# Nanobody variants against an SseB N-terminal domain-containing protein

The target is an SseB protein N-terminal domain-containing protein from a marine sediment metagenome.

Target sequence: MFSDAPELSKEDKINILSGFLPDPKHLLTITPATGFYAKFKDKQEKEVYIPLVAWAFLKNGDMYPLLYKHDNRSHFIAFAIDGFMAIVHVDDLPDEEEEEEYKTK

Starting nanobody, numbered sequentially along the chain: EVQLQASGGGLVQPGGSLRLSCAASGITSRGTFMSWYRQAPGKQREVVATILYGDTTIYQDSVEGRFTISRDMAKNTVYLQMNSLKPEDTAVYFCNALDVSRNFEQYWGQGTQVTVSS

Computed backbone of the complex, before any changes:
């Protein structure tokens, strides 16, 4: 379980939005994305699922999926990362992923 | 094939209440989030309230405490209860569905007019 998703700092919010969003000054809110994953295909064509930490909502209604990459210690917009395939809810994950779940508590 | 039908608009005095309804059909994904938007004359369309899959709700600052978004899963209907209405709430209100699992595709209902005047 991902029990302590890091809270985005003011600088992290600005950096994420200004890198990928047309108008970061119009941020409405950032809210938890519990239960959602970003699906990626890595360089070996293996499917990898990374949990989202938050949704960024803009006042115009645009919504951006955020994830945290521990190697970079940074937040990223999921669909802006190479290999992005889809957003998937936890109930729709493959059964093999559920068998591995207990290892990540 | 997602279809949204919004209703419930009208003319009301300041301080009054209205309840908007959005009947939805064709929604097939756990990643479909429902929102109400509004657009006043000469202004850009703005999100008013959103309800996520787990019934988490998000509100624009100017309506928080006065508006409530809710959902009846059995009827596939999303509601916007609008209380303590102000003249600045006057706008055409639109129901929206966003499917994050299908490349963030959006679906829009027809607008319903809300007019708040003395």
């Amino acid at each position: 379980m991902f029990s302590d998703a890091p809270e985005l700092s003011k600088e992290d919010k600005i950096n994420i939005l200004s890198g990928f969003l047309p108008d970061p000054k119009h941020l409405l809110t950032i809210t938890p994305a519990t239960g959602f994953y970003a699906k990626f295909k890595d360089k070996q064509e293996k499917e990898v699922y990374i949990p989202l930490v938050a949704w960024a909502f803009l006042k115009n209604g645009d919504m951006y999926p955020l994830l945290y990459k521990h190697d970079n210690r940074s937040h990223f917009i999921a669909f802006a990362i190479d290999g992005f395939m889809a957003i998937v809810h936890v109930d729709d994950l493959p059964d093999e992923e559920e068998e591995e779940e207990y290892k990540t508590k | 094939e997602v279809q949204l039908q919004a209703s419930g608009g009208g003319l009301v005095q300041p301080g009054g209440s209205l309840r908007l309804s959005c009947a939805a059909s064709g929604i097939t994904s756990r990643g479909t989030f429902m929102s109400w938007y509004r657009q006043a004359p000469g202004k850009q369309r703005e999100v008013v309230a959103t309800i996520l899959y787990g019934d988490t709700t998000i509100y624009q600052d100017s309506v928080e405490g006065r508006f409530t978004i809710s959902r009846d899963m059995a009827k596939n209907t999303v509601y916007l209860q609008m209380n303590s209405l102000k003249p600045e709430d006057t706008a055409v209100y639109f129901c929206n569905a966003l499917d994050v699992s299908r490349n963030f595709e959006q679906y829009w209902g027809q607008g319903t007019q809300v007019t708040v005047s003395s």

Nothing here is measured in a lab: every structure and every outcome is a computed prediction.

## Variant 1

Q: The starting design is the current lead. Its CDR1 residue Arg30 rests against the target's His89 and forms salt bridges with Asp91 and Asp92. Would tyrosine in place of Arg30 hurt the predicted grip?

A: Yes, it would weaken it greatly, leaving no reliable pose. Tyrosine probably lacks the positive charge these aspartates favor. The lead stays.

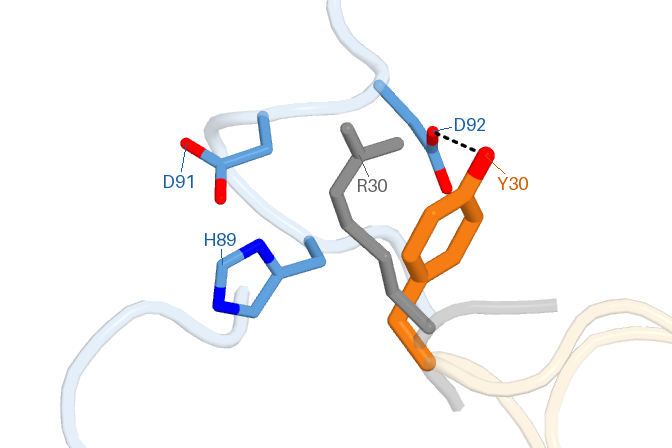
Tyrosine in place of Arg30 near His89, Asp91 and Asp92, with the old side chain gray, the new one orange and target residues blue. Throughout, dashed lines are the polar contacts of just the one model drawn; some don't hold up in repeat predictions, and the text doesn't count them.

## Variant 2

Q: The binder's Ile58, in CDR2, touches the target's Thr29, Thr31 and Phe57, while Ser101, in CDR3, hydrogen-bonds to the target's Ile87 backbone. Do valine in place of Ile58 and tryptophan in place of Ser101 weaken or strengthen the modelled grip?

A: They weaken it sharply, and the binder's placement becomes uncertain. Tryptophan may be too bulky so near the target's backbone, but neither mutation is tested alone. Both are dropped.

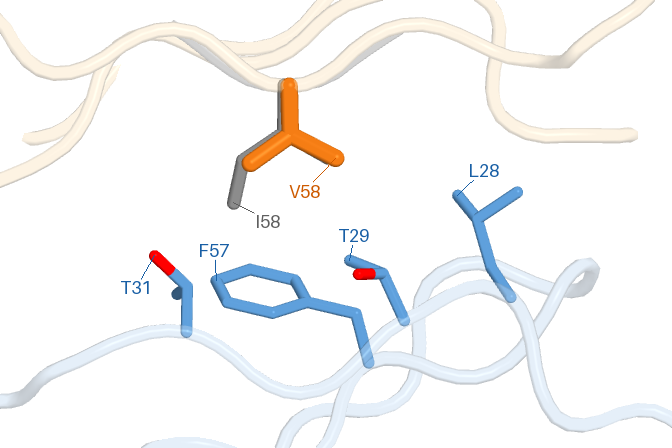
Valine in place of Ile58, overlaid on the earlier pose near Leu28, Thr29, Thr31 and Phe57.

## Variant 3

Q: Phe33, in CDR1, lies against the target's Phe36, Trp55 and Met63. Is tyrosine in place of Phe33 favorable for predicted binding?

A: No, it is highly unfavorable, and no convincing complex emerges. The added hydroxyl probably crowds this hydrophobic patch or is buried without a partner. Phe33 stays.

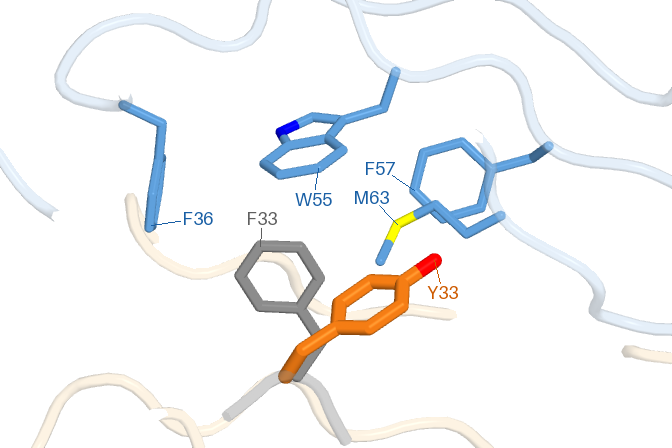
Tyrosine in place of Phe33, overlaid on the earlier pose near Phe36, Trp55, Phe57 and Met63.

## Variant 4

Q: The binder's Leu52, in CDR2, contacts the target's Phe57, and Ser101 bonds to the target's Ile87 backbone. Would you expect phenylalanine in place of Leu52, with arginine in place of Ser101, to loosen the hold?

A: Yes, the predicted hold loosens greatly, with no dependable pose. Both side chains grow, so crowding is plausible at either site. The lead is unchanged.

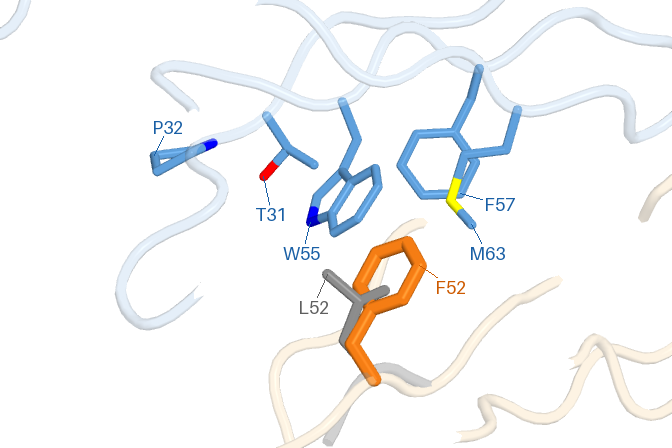
Phenylalanine in place of Leu52, overlaid on the earlier pose near Thr31, Trp55 and Phe57.

## Variant 5

Q: Val100, in CDR3, nestles against the target's Trp55 and Ile87. Does the variant with threonine in place of Val100 lose predicted affinity?

A: Yes, a great deal, and its position on the target is unresolved. Threonine keeps valine's shape but trades a methyl for a hydroxyl, which likely suits these nonpolar neighbors poorly. Val100 stays.

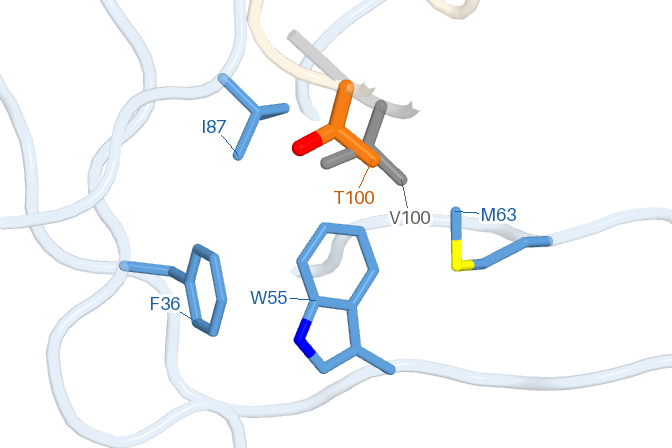
Threonine in place of Val100 near Phe36, Trp55, Met63 and Ile87.

## Variant 6

Q: The binder's Arg30 pairs with the target's Asp91 and Asp92. Is the variant with glutamate in place of Arg30 predicted to be a stronger binder?

A: No, it is far weaker, with no trustworthy pose. Reversing the charge presumably turns attraction into repulsion. Glutamate is dropped.

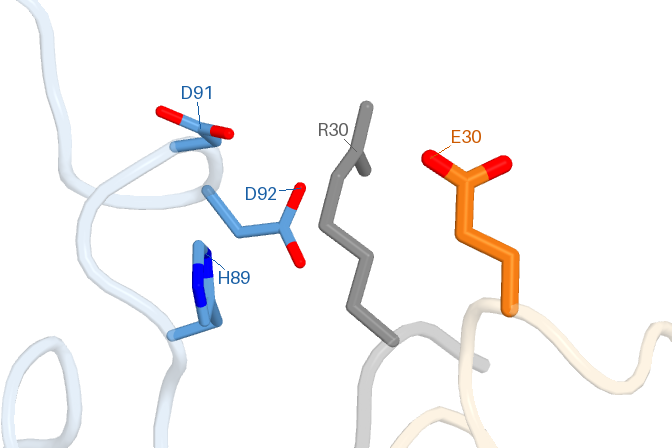
Glutamate in place of Arg30, overlaid on the earlier pose near His89, Asp91 and Asp92.

## Variant 7

Q: Leu98, in CDR3, leans on the target's Met63. Would threonine in place of Leu98 hurt the modelled grip?

A: No, it would improve it, and this variant becomes the current lead. Thr98 makes no consistent target contact, but the binder's Phe104 now reaches the target's Trp55. A smaller residue may let CDR3 settle more closely.

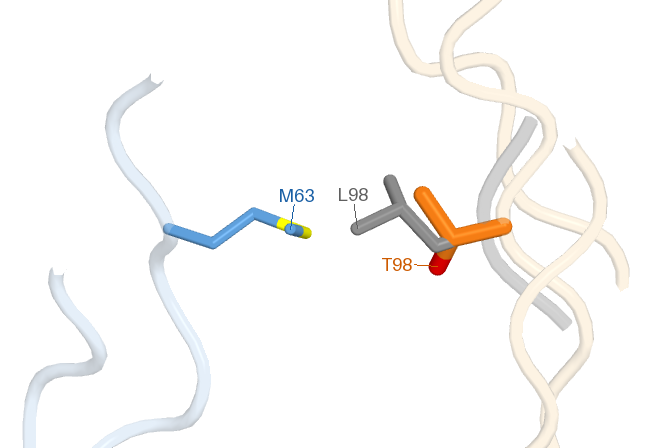
Threonine in place of Leu98 near Met63.

## Variant 8

Q: In this lead, Arg30 touches the target's His89 and Asp91 and pairs with Asp92, while Ile58 covers the target's Thr29, Thr31 and Phe57. Do serine in place of Arg30 and alanine in place of Ile58 weaken or strengthen the predicted grip?

A: They weaken it. Ser30 retains only His89, and Ala58 just grazes Thr29. The lost salt bridge and the lost packing could each contribute. Neither mutation is kept.

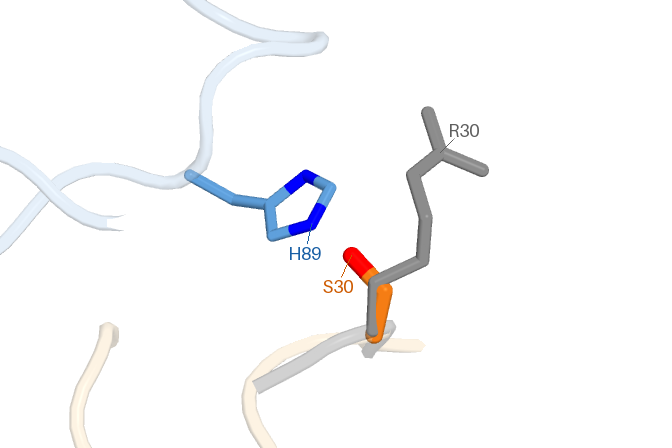
Serine in place of Arg30 near His89, with the old binder overlaid on the new pose.

## Variant 9

Q: The binder's Val100 now sits among the target's Trp55, Met63 and Ile87. Is isoleucine in place of Val100 a favorable change?

A: No, predicted binding falls steeply and no clear pose remains. Isoleucine is hydrophobic too, so its extra carbon probably overfills a snug site. The lead stands.

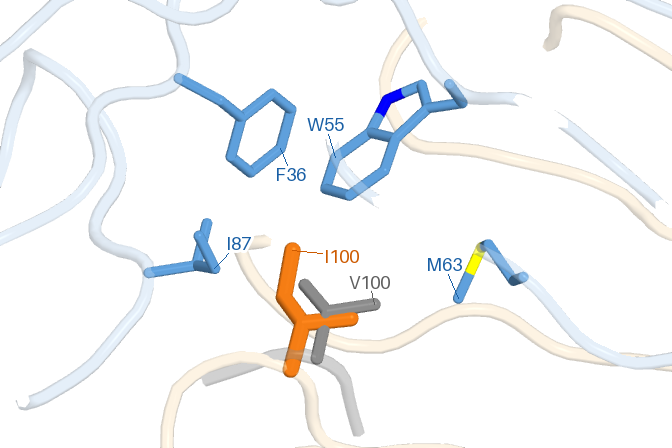
Isoleucine in place of Val100 near Phe36, Trp55, Met63 and Ile87.

## Variant 10

Q: The binder's Leu52 meets the target's Phe57, and Phe104, in CDR3, spans the target's Trp55, Met63, Pro65, Phe79 and Ile87. Would phenylalanine in place of Leu52, with histidine in place of Phe104, loosen the modelled hold?

A: Yes, severely, and the binder docks differently. Phe52 lands on the target's Ile50, Pro51 and Tyr68, while His104 hydrogen-bonds to the backbone of the target's Leu52 and Val53. Bulk at 52 or polarity at 104 may spoil the original fit. Both are discarded.

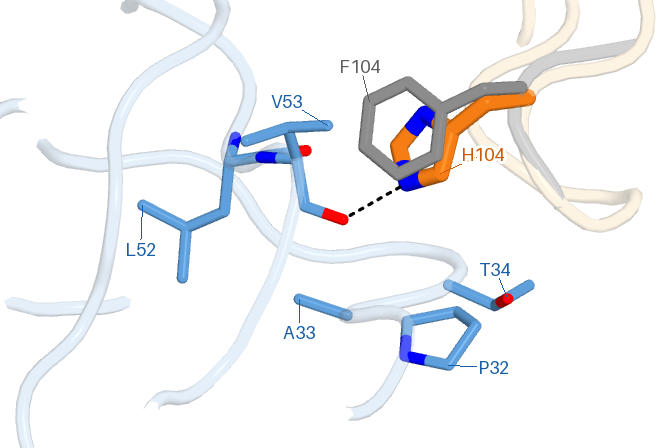
Histidine in place of Phe104 near the target's Pro32, Leu52 and Val53, with the old binder overlaid on the new pose.

## Variant 11

Q: Tyr59, in CDR2, only brushes the target's Leu28, and Ser101 now only brushes the target's Ile87. Do phenylalanine in place of Tyr59 and alanine in place of Ser101 cost predicted affinity?

A: No, it is about the same. Phe59 still skims Leu28, and Ala101 skims Ala86 and Ile87. Neither lost hydroxyl seems essential, but without a gain the lead stays.

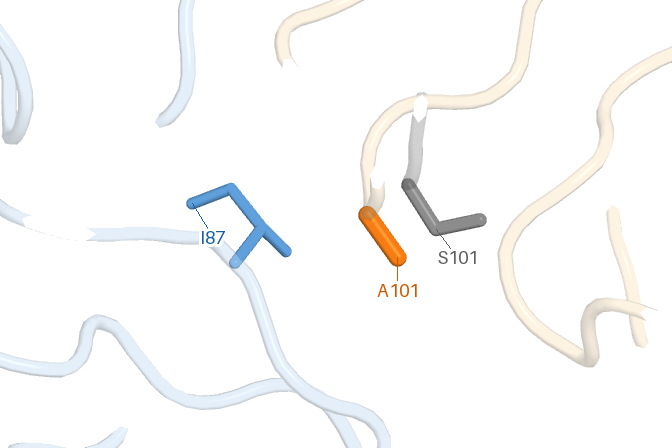
Alanine in place of Ser101 near Ile87.

## Variant 12

Q: The binder's Arg30 touches the target's His89 and Asp91 and pairs with Asp92, while Tyr59 grazes Leu28. Is a variant with leucine in place of Arg30 and phenylalanine in place of Tyr59 a stronger binder?

A: No, it is predicted to be weaker, and is dropped. Leu30 still touches His89 and Asp91 but cannot form a salt bridge. Phe59 keeps its faint contact and was tolerated in variant 11, so the missing charge is the likelier cause.

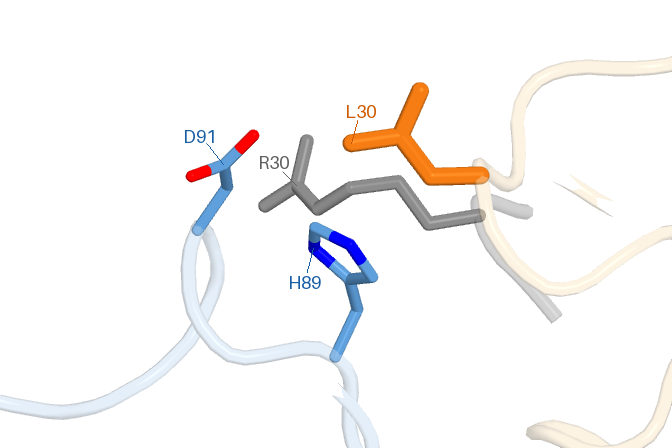
Leucine in place of Arg30 near His89 and Asp91, with the old binder overlaid on the new pose.

## Variant 13

Q: Tyr53, in CDR2, rests on the target's Phe36 and His89, and Tyr59 lightly touches the target's Leu28. Would alanine in place of Tyr53 and isoleucine in place of Tyr59 hurt the predicted grip?

A: No, they would improve it, and both enter the current lead. Ala53 barely reaches Phe36, and Ile59 barely reaches Leu28. Elsewhere, the binder's Ile58 gains Leu28 and its Gln60 hydrogen-bonds to the target's Lys59 backbone, although Arg30 loses its salt bridge to Asp92. Shedding two rings may let CDR2 reseat, but neither mutation can claim the gain alone.

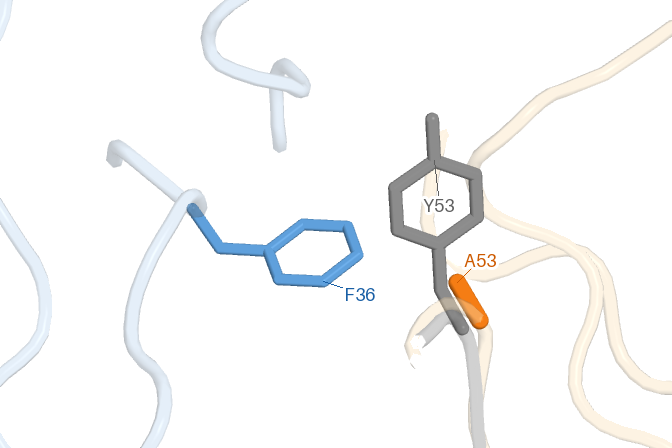
Alanine in place of Tyr53 near Phe36, with the old binder overlaid on the new pose.

## Variant 14

Q: The binder's Val100 now contacts the target's Phe36 and Trp55. In this setting, does isoleucine in place of Val100 weaken or strengthen the modelled grip?

A: It weakens it drastically, again without a credible pose. The same result in two leads supports a tight size limit here. Val100 remains.

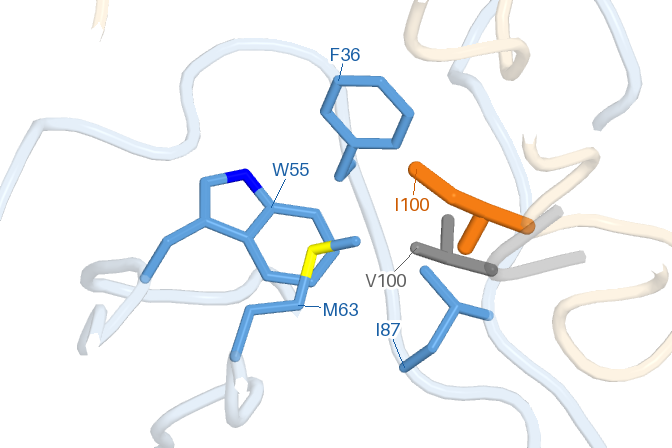
Isoleucine in place of Val100 beside Phe36, Trp55, Met63 and Ile87.

## Variant 15

Q: The binder's Arg30 touches the target's His89 and now pairs with Asp91, while Ser101 grazes Ile87 and Val88. Is aspartate in place of Arg30, with threonine in place of Ser101, favorable for predicted binding?

A: No, it is very unfavorable, and the placement is unreliable. Charge repulsion is the likely explanation, as with glutamate, though threonine's part is unknown. The lead stays.

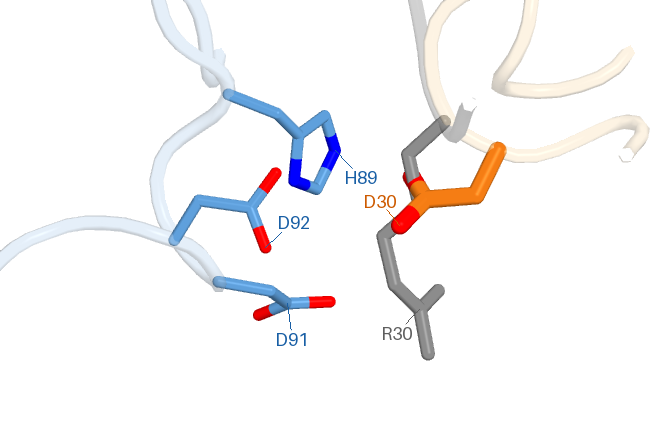
Aspartate in place of Arg30, overlaid on the earlier pose near His89, Asp91 and Asp92.

## Variant 16

Q: The binder's Leu52 and Ile58 both touch the target's Phe57, and Ile58 also meets Leu28 and Thr29. Would you expect threonine in place of Leu52 and valine in place of Ile58 to loosen the hold?

A: No, the predicted hold tightens, giving a new current lead. Both smaller residues keep those contacts. The binder's Thr50 gains Phe57, Thr56 gains Thr31 and Arg30 regains its Asp92 salt bridge, though Phe33 loses Phe36. Together, the mutations may let CDR2 lie closer to the target's strands. Val58 also appeared in variant 2, which casts more suspicion on that variant's tryptophan.

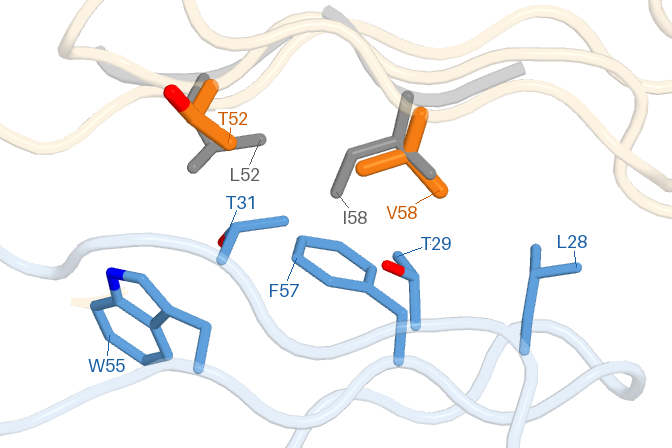
Valine in place of Ile58 and threonine in place of Leu52 near Leu28, Thr29, Thr31 and Phe57.

## Variant 17

Q: Thr50, in CDR2, presses on the target's Phe57, and Val58 contacts the target's Leu28, Thr29 and Phe57. Do serine in place of Thr50 and isoleucine in place of Val58 cost predicted affinity?

A: Yes, affinity is lost. Ser50 scarcely touches Phe57, while Ile58 adds Thr31. The binder's Thr98 gains Met63, but Val100 loses Phe36. Removing threonine's methyl and enlarging position 58 may each disturb the fit. Neither is kept.

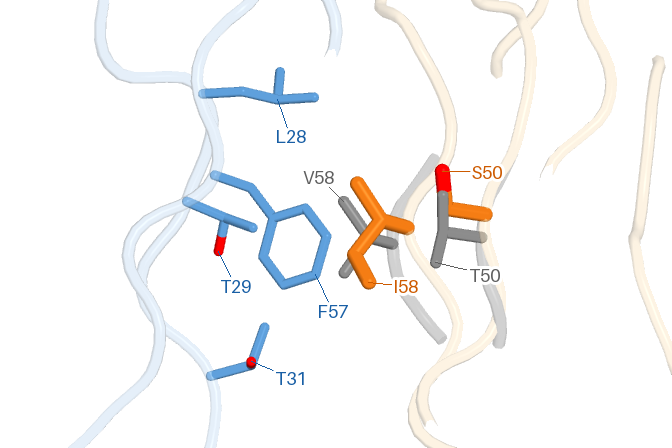
Isoleucine in place of Val58 and serine in place of Thr50 near Leu28, Thr29, Thr31 and Phe57.

## Variant 18

Q: The binder's Thr50 and Val58 share the target's Phe57, with Val58 also on Leu28 and Thr29. Is a variant with leucine in place of Thr50 and asparagine in place of Val58 predicted to bind more strongly?

A: No, it is much weaker, and the lead stands. Leu50 keeps Phe57, and Asn58 hydrogen-bonds to Thr29 but leaves Leu28 and Phe57. The binder's Gln60 and Ser101 lose their hydrogen bonds to the target's backbone, Tyr37 replaces Val47 against the target's Gly61, and Val100 gains Met63. Added bulk at 50 or lost hydrophobic packing at 58 may shift the whole interface.

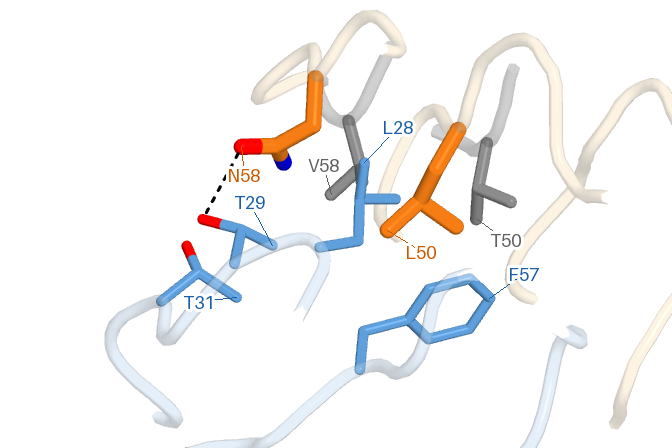
Asparagine in place of Val58 and leucine in place of Thr50 near Leu28, Thr29, Thr31 and Phe57.

## The final design

Variant 16 is the best design overall, with a confidently modelled interface and far better predicted binding than the start. It carries threonine in place of Leu52 and Leu98, alanine in place of Tyr53, valine in place of Ile58 and isoleucine in place of Tyr59.

Final sequence: EVQLQASGGGLVQPGGSLRLSCAASGITSRGTFMSWYRQAPGKQREVVATITAGDTTVIQDSVEGRFTISRDMAKNTVYLQMNSLKPEDTAVYFCNATDVSRNFEQYWGQGTQVTVSS

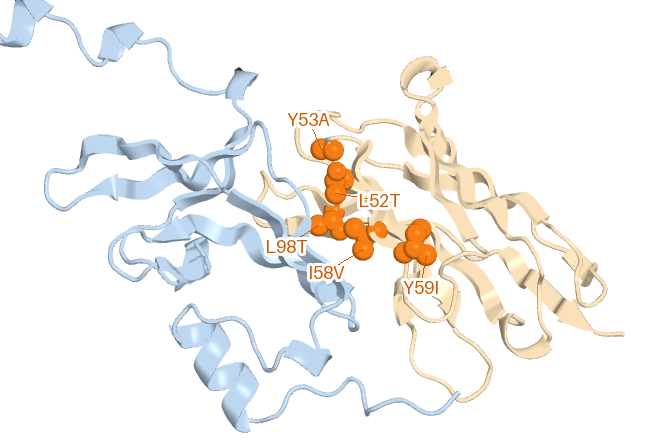
The whole final complex, with the target pale blue, the binder pale orange and side chains that differ from the start as orange spheres.

## What this target wants

The predictions favor closely fitted nonpolar side chains on the target's hydrophobic patch. The binder's Phe33 covers Trp55, Phe57 and Met63, Val100 fits against Phe36 and Trp55, and Phe104 spans Trp55, Met63, Pro65 and Ile87. They also favor arginine at binder position 30, facing the target's Asp91 and Asp92.

Around the target's Phe57, compact branched residues fare best: Thr50, Thr52 and Val58, though these are changed only in pairs. Smaller side chains also suit binder positions 53 and 59, changed together, and 98. At the margins, the binder's Gln60 and Asp61 engage the target's Lys59, and Ser101 bonds to the Ile87 backbone, though alanine seems tolerated there.

The predictions argue against losing or reversing the charge at 30, adding a hydroxyl at 33 or 100, and enlarging 100. Less certainly, they disfavor bulk at 50, 52 or 101 and polar replacements at 58 or 104.